# Fitting a minibinder to a GNAT acetyltransferase

How can a small helical protein cover an aromatic surface while satisfying the charged side chains and exposed backbone groups around it? That is the problem posed by this site on a GNAT family N-acetyltransferase from Nocardioides, where strands, helices and loops all contribute to the surface.

Target sequence: MLDDVQADVAGADDWSAFRDVRLRALRDAPSAFGTTLAKAEANPEQVWRERVRGPGPLLLARASRMDPPVGMAGLFVPPEQEQCFVWGVWVAPEVRGRGLAETLTRRLLALAPAERDVVLHVTEGNDVARRLYERLGFETTGVVEPLREGSALVVHEMRRLRTSRPGVPAPAR

Starting binder, 73 residues: MVRRIRRRVARLAFGPDAERYESALTQPPRELARGGLELEEALRRRGLFRRLSPEQRADVRALARFVYRNYFA

Co-folded model of the target and the binder:
């Protein structure tokens, strides 16, 4: 049950909470993300302050603002383009299996501009994440690329076509 | 010259927020930066994106995806 965890859009003062959950995510699941723990740890404070401000919303999931976040999900919304991107979806092991990642992602999709497609990448073999994204209307585009330059791991691009506003029953897949 | 092209293409992709990411954006792939010279001339003014050719729009989209993959993802 997630009844004591709330997801809120991060503000400028949440940069350190974001840093902490992002570093935890990279330590926990290094193959789920394009960047590495080493690169992220090298980021100066200014980079974290810039990242938490977007462009696009970042959700932090935690019991209260005083508690460390146990989950995150971000949306990168570059201006004047036909698409935007989900990134950084992660929930801590202690709160997994309770639908939090789906809740976070669904809330990001409700915040996405309705006229834009939404794009993300999922590491090959991560069937839990792939099935989650399929339930949310994403489909593979067939594009496959390395997780990182030189990596043997590959990611699959998935896309959700622009959709109705939240609260409208999802169309049949 | 390549750095200035990258900066101006980044402003196209990110608008007024590009300066917040300038240090991270100074190293996009050179093929994306080379395609940006003509884009700078066409996009000096904000809001001209829909006047781009399909090829130019693809270059701007590729830069945004590059930043997503290398900076955010």
């Amino acid at each position: 049950m997630l009844d004591d965890v709330q997801a809120d859009v991060a503000g400028a003062d949440d940069w350190s909470a974001f840093r902490d959950v992002r570093l935890r995510a990279l330590r926990d699941a290094p193959s789920a993300f394009g960047t590495t723990l080493a690169k992220a740890e090298a980021n100066p404070e200014q980079v974290w302050r810039e990242r938490v401000r977007g462009p696009g919303p970042l959700l932090l999931a935690r019991a209260s603002r005083m508690d460390p976040p146990v989950g995150m999900a971000g949306l990168f919304v570059p201006p004047e383009q036909e698409q935007c991107f989900v990134w950084g979806v992660w929930v801590a092991p202690e709160v997994r299996g309770r639908g939090l990642a789906e809740t976070l992602t669904r809330r990001l999709l409700a915040l996405a501009p309705a006229e834009r497609d939404v794009v993300l990448h999922v590491t090959e073999g991560n069937d839990v994440a792939r099935r989650l994204y399929e339930r949310l209307g994403f489909e593979t585009t067939g594009v496959v690329e390395p997780l990182r330059e030189g990596s043997a791991l590959v990611v699959h691009e998935m896309r959700r076509l622009r959709t109705s506003r939240p609260g409208v029953p999802a169309p049949a897949r | 010259m390549v750095r200035r092209i990258r900066r101006r293409v980044a402003r196209l992709a990110f608008g007024p927020d590009a300066e917040r990411y300038e240090s991270a954006l100074t190293q996009p792939p050179r093929e994306l930066a080379r395609g940006g010279l003509e884009l700078e001339e066409a996009l000096r003014r904000r809001g001209l994106f829909r006047r781009l050719s399909p090829e130019q729009r693809a270059d701007v989209r590729a830069l945004a995806r590059f930043v997503y993959r290398n900076y955010f993802a």

None of these binders has been made or assayed, so every structure and outcome is a prediction. The starting binder meets the target mainly through its fourth helix and C-terminus. Each step alters the best design so far and is compared with it. Residues belong to the binder unless identified as the target's.

## 1. F72T

F72, on helix 4, rests against target F76 and W87, while its backbone hydrogen-bonds to target R22 and R51. What does F72T do?

The variant scores far below the starting design and is dropped. It cannot be placed reliably on the target. Threonine probably covers too little of the aromatic surface, and its branched side chain is also less suited to a helix.

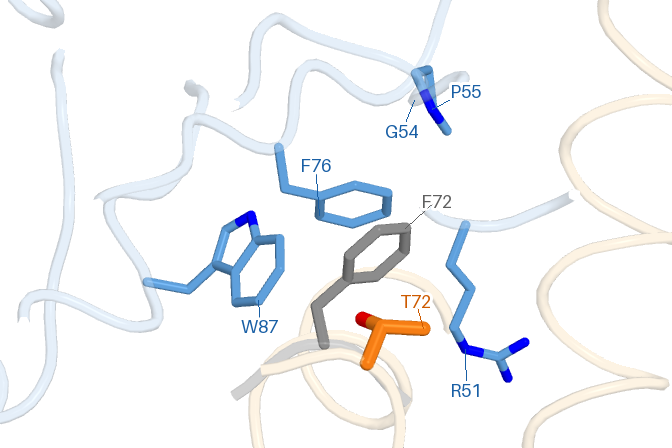
F72T, with the old side chain in gray, the new one in orange, and target residues including R51, F76 and W87 in blue. Dashes in these pictures mark polar contacts in a single prediction; the text goes by what most predictions agree on, which may be fewer bonds.

## 2. R69A+F72H

R69, on helix 4, lies against target H121, forms a salt bridge with target E145, and hydrogen-bonds to the target backbone at P146 and L147. F72 meets target F76 and W87. How does R69A+F72H fare?

Predicted affinity decreases sharply, and the starting design stays. No dependable binding geometry emerges. Alanine cannot make arginine's polar contacts, and histidine is more polar than phenylalanine, so either substitution could be responsible.

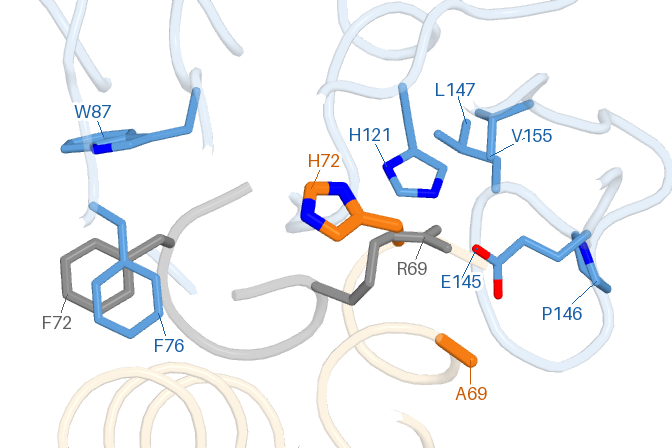
R69A+F72H laid onto the earlier pose, near target F76, W87, H121 and E145.

## 3. R20M+Y68D

R20, on helix 2, has no lasting target contact. Y68, on helix 4, nestles among target F76, F85 and H121, hydrogen-bonding to that histidine's side chain and backbone. What follows from R20M+Y68D?

The pair is computed to be strongly unfavorable and is discarded. The binder's placement becomes uncertain. Putting a carboxylate among aromatic rings is plausibly costly, although an effect of R20M cannot be excluded.

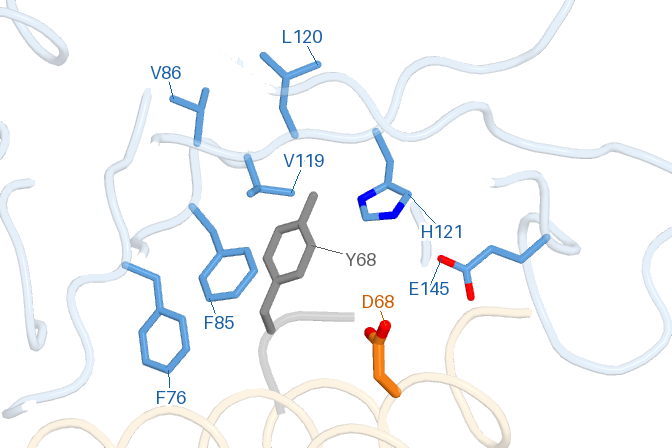
Y68D laid onto the earlier pose, near target F76, F85 and H121.

## 4. Y68I+A73M

Y68 offers target H121 both a ring and a hydroxyl, and the terminal A73 hydrogen-bonds through its backbone to target R22. What is expected of Y68I+A73M?

It is expected to hurt greatly, so the starting design remains. There is no trustworthy pose to inspect. Together with step 3, this suggests that position 68 needs tyrosine's flat shape or hydrogen bonding, though neither step changes it alone.

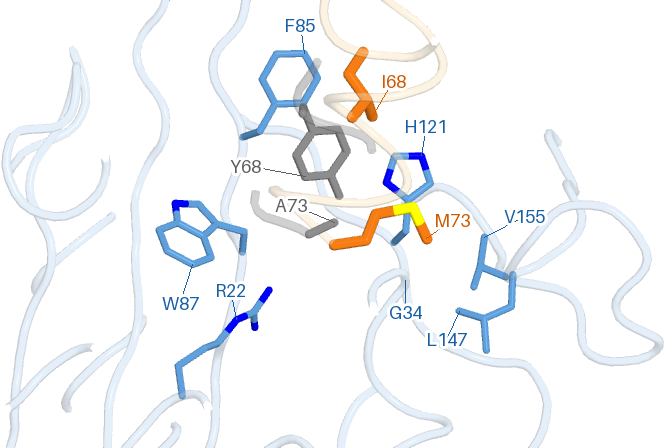
Y68I+A73M, with target R22, G34, F85, W87 and H121.

## 5. R61L+V67I

On helix 4, R61 forms a salt bridge with target E82, and V67 grazes target F76. Where does R61L+V67I land?

It scores below the starting design and is set aside. Its bound position is unresolved. Loss of the charge pair or crowding by isoleucine might contribute, but their effects cannot be separated.

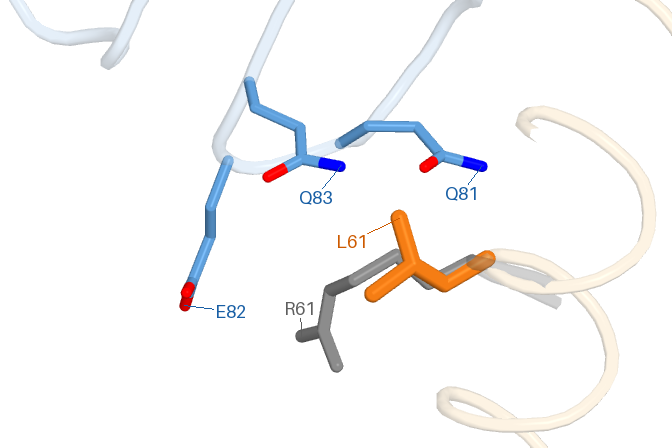
R61L beside target Q81, E82 and Q83.

## 6. E38A

E38, on helix 3, makes no persistent contact with the target. What happens with E38A?

Predicted affinity increases, and E38A is carried forward. Alanine also stays clear of the target, while Y68 gains a hydrogen bond to the backbone of target V86. No direct contact explains the gain; removing a charge or favoring the helix may help indirectly.

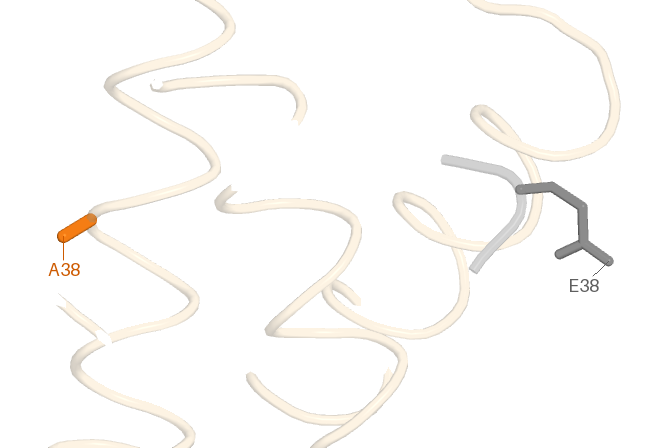
E38A, with the old binder laid onto the new pose and no target residue close enough to draw.

## 7. R34H

R34, on helix 3, forms a salt bridge with target E50. How does the interface respond to R34H?

The modelled interface deteriorates, so R34 stays. Histidine touches and hydrogen-bonds to target E50, but the salt bridge disappears, as do the hydrogen bonds from Y68 to target V86 and from Y71 to target E50. A shorter, mostly neutral side chain is probably a poorer partner for this glutamate.

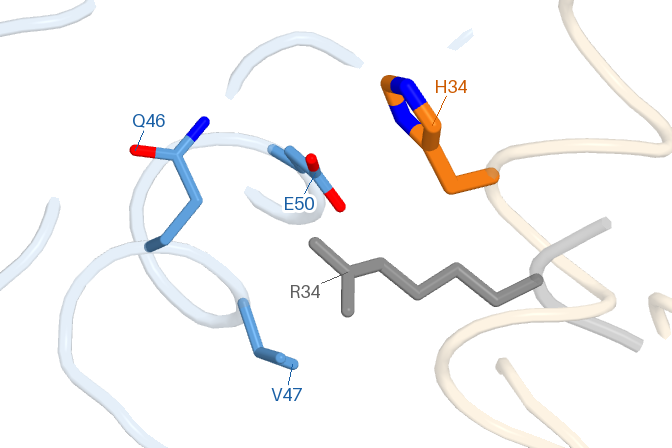
R34H beside target Q46, V47 and E50.

## 8. E40L+A73Q

E40, on helix 3, leans on target P79, and the backbone of A73 bonds to target R22. What does E40L+A73Q bring?

The variant scores far above the best design so far, and both substitutions are kept. L40 still meets target P79, and Q73 adds a backbone-to-backbone hydrogen bond with target G34. R34 now touches target V47 and F72 packs against target R51, while Y68 loses its bond to target V86. Leucine plausibly suits proline's nonpolar ring better than glutamate does, but this step alone cannot assign the credit.

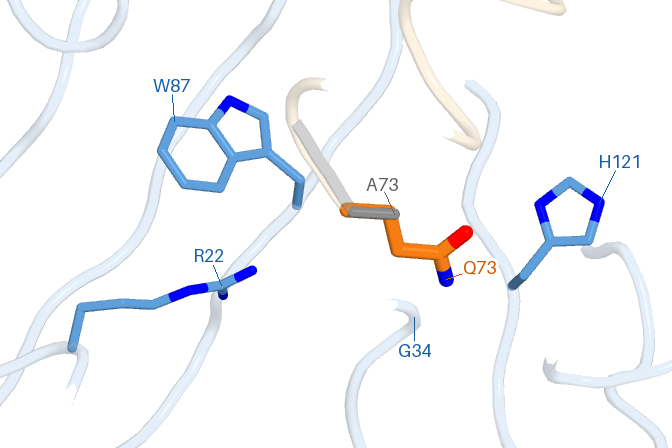
A73Q, with target R22, G34, W87 and H121.

## 9. R30E

R30, on helix 3, hydrogen-bonds to the backbone of target K39. What comes of reversing its charge with R30E?

Predicted affinity is essentially unchanged, and R30 is retained. Glutamate lies against target K39 and forms a salt bridge with it. The new pairing may simply offset the lost hydrogen bond.

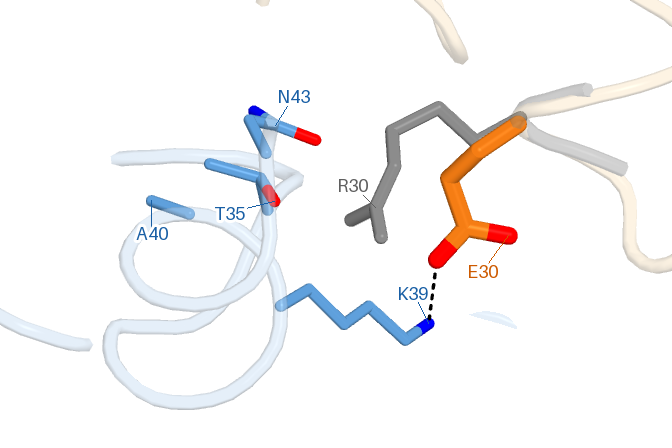
R30E near target T35, K39, A40 and N43.

## 10. R61E+Y71R

R61 now only brushes target Q81. Y71, also on helix 4, contacts target V47 and R51, hydrogen-bonds to target E50, and bonds through its backbone to target R51. How does R61E+Y71R compare?

It scores about level and is not adopted. R71 keeps the contacts with target R51 and forms a salt bridge with target E50, but neither it nor R34 now rests on target V47. R65 loses its bonds to target H121 and E145. In return, L37, Y68 and R69 gain contacts with target P55, V86 and E145, respectively. The gains and losses may cancel.

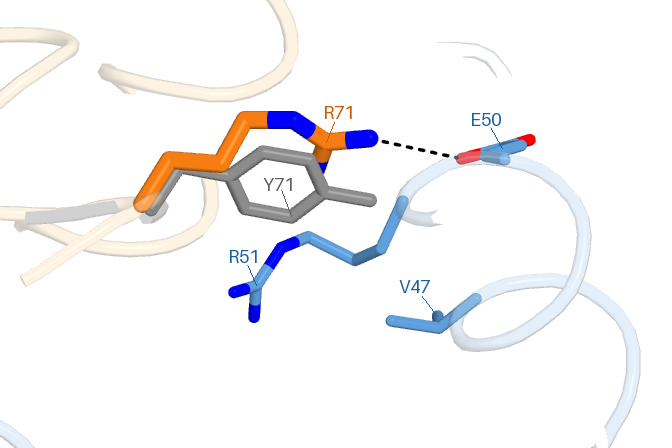
Y71R beside target V47, E50 and R51.

## 11. Q73A

Q73 hydrogen-bonds through its backbone to target R22 and G34. What does the reversion Q73A do?

It is computed to be roughly neutral, and Q73 stays. Alanine makes both bonds, so the glutamine side chain appears dispensable. This points to E40L as the source of the large gain in step 8.

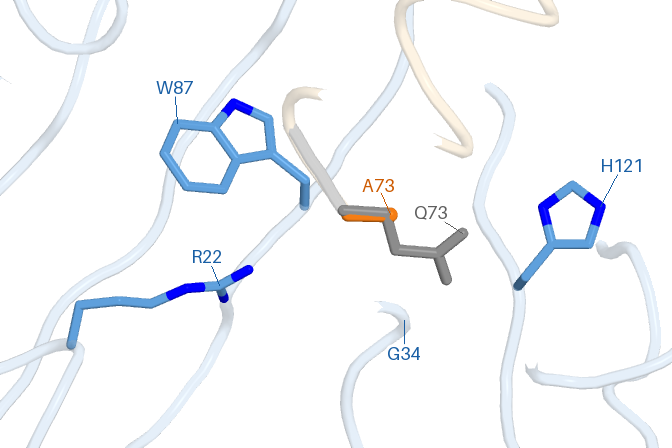
Q73A, with target R22, G34, W87 and H121.

## 12. R30K

R30 donates a hydrogen bond to the backbone of target K39. What is the effect of R30K, which preserves the charge?

The modelled interface holds about steady, and R30 remains. Lysine hydrogen-bonds to target N43 instead. Since arginine, glutamate and lysine fare alike, this position seems to accept various long polar side chains.

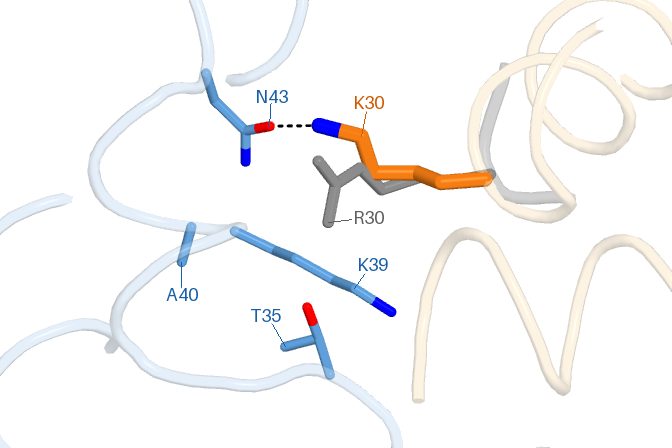
R30K near target T35, K39, A40 and N43.

## 13. V60A

V60, on helix 4, makes only glancing contact with target Q81. How does V60A fare?

It is expected to help and joins the best design so far. Alanine's contact with target Q81 is just as marginal, so the contacts do not explain the result. Its greater preference for helices is one possible reason.

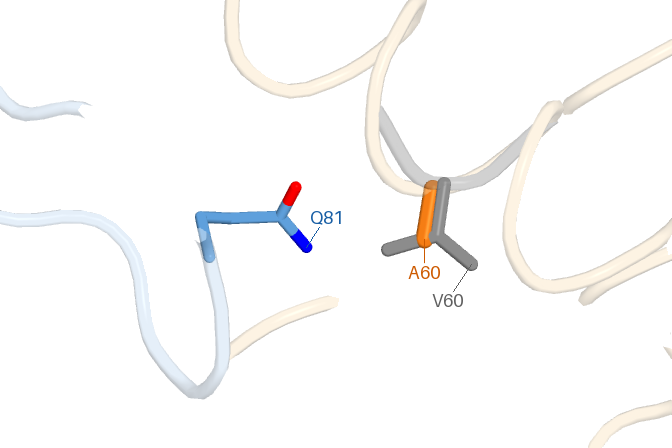
V60A beside target Q81.

## 14. Q73A

With A60 in place, the backbone of Q73 still bonds to target R22 and G34. What does Q73A do in this setting?

Predicted affinity hardly moves, and Q73 is kept. Both backbone bonds survive. Y68 gains contact with target W87 but loses its bond to the side chain of target H121, and R69 settles against target E145. Position 73 again seems to work through its backbone.

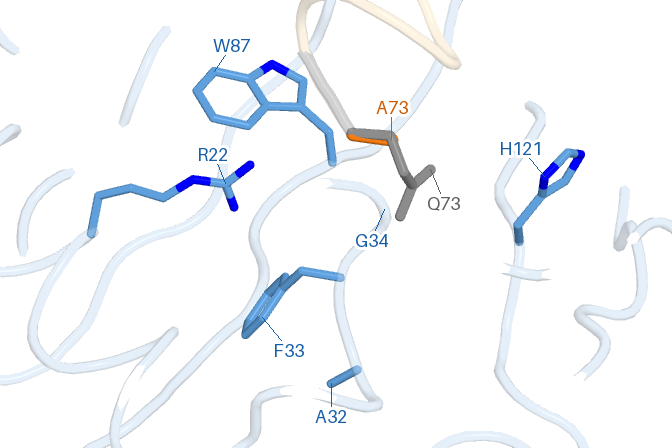
Q73A, with target R22, F33, G34, W87 and H121.

## 15. E41Y+A60L

E41, on helix 3, skims target P55 and P79, while A60 just reaches target Q81. What results from E41Y+A60L?

The modelled interface deteriorates, and neither substitution is kept. Y41 rests on target P55, and L60 gains no firmer contact. Y68 loses its bond to the side chain of target H121, and F72 loses its packing against target R51. The added bulk may shift helix 4, though either substitution could be the cause.

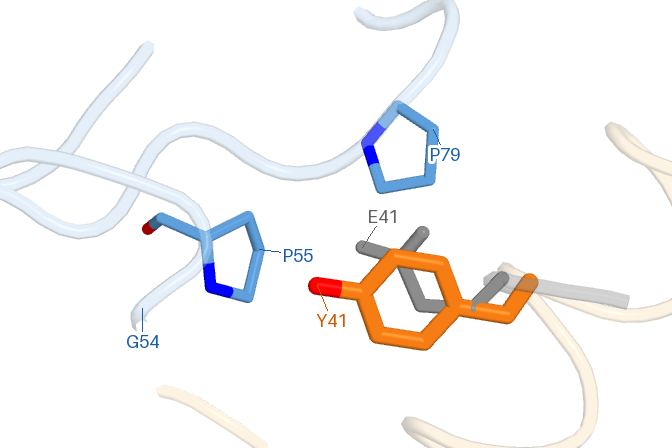
E41Y near target G54, P55 and P79.

## What this target wants from a binder

The best design overall comes from step 13. It carries E38A+E40L+V60A+A73Q and scores far above the start, with a confidently predicted interface.

Final sequence: MVRRIRRRVARLAFGPDAERYESALTQPPRELARGGLALLEALRRRGLFRRLSPEQRADARALARFVYRNYFQ

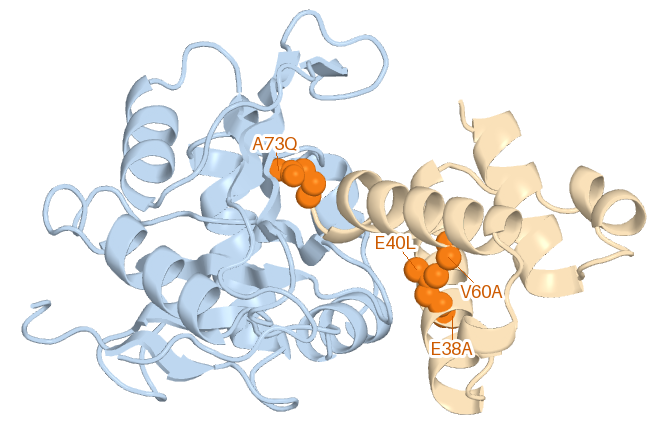
The final complex, with the target in pale blue, the binder in pale orange, and side chains that differ from the start as orange spheres.

The predictions favor an aromatic core on helix 4, with Y68 among target F76, F85 and H121, and F72 against target F76 and W87. Around it, arginines meet acidic groups: R34 pairs with target E50, R65 with target E145 and E157, and R69 with target E145. Of these arginines, only R34 is substituted alone.

They also favor nonpolar leucine at position 40 against target P79, and alanine at helical positions 38 and 60, which have little or no target contact. Position 30 tolerates either charge, and position 73 supplies its backbone bonds as either alanine or glutamine.

The predictions argue against threonine at 72 and histidine at 34. Less certainly, because the evidence comes from paired substitutions, they also discourage replacing Y68 or R69, putting histidine at 72, and adding bulk at 41 and 60.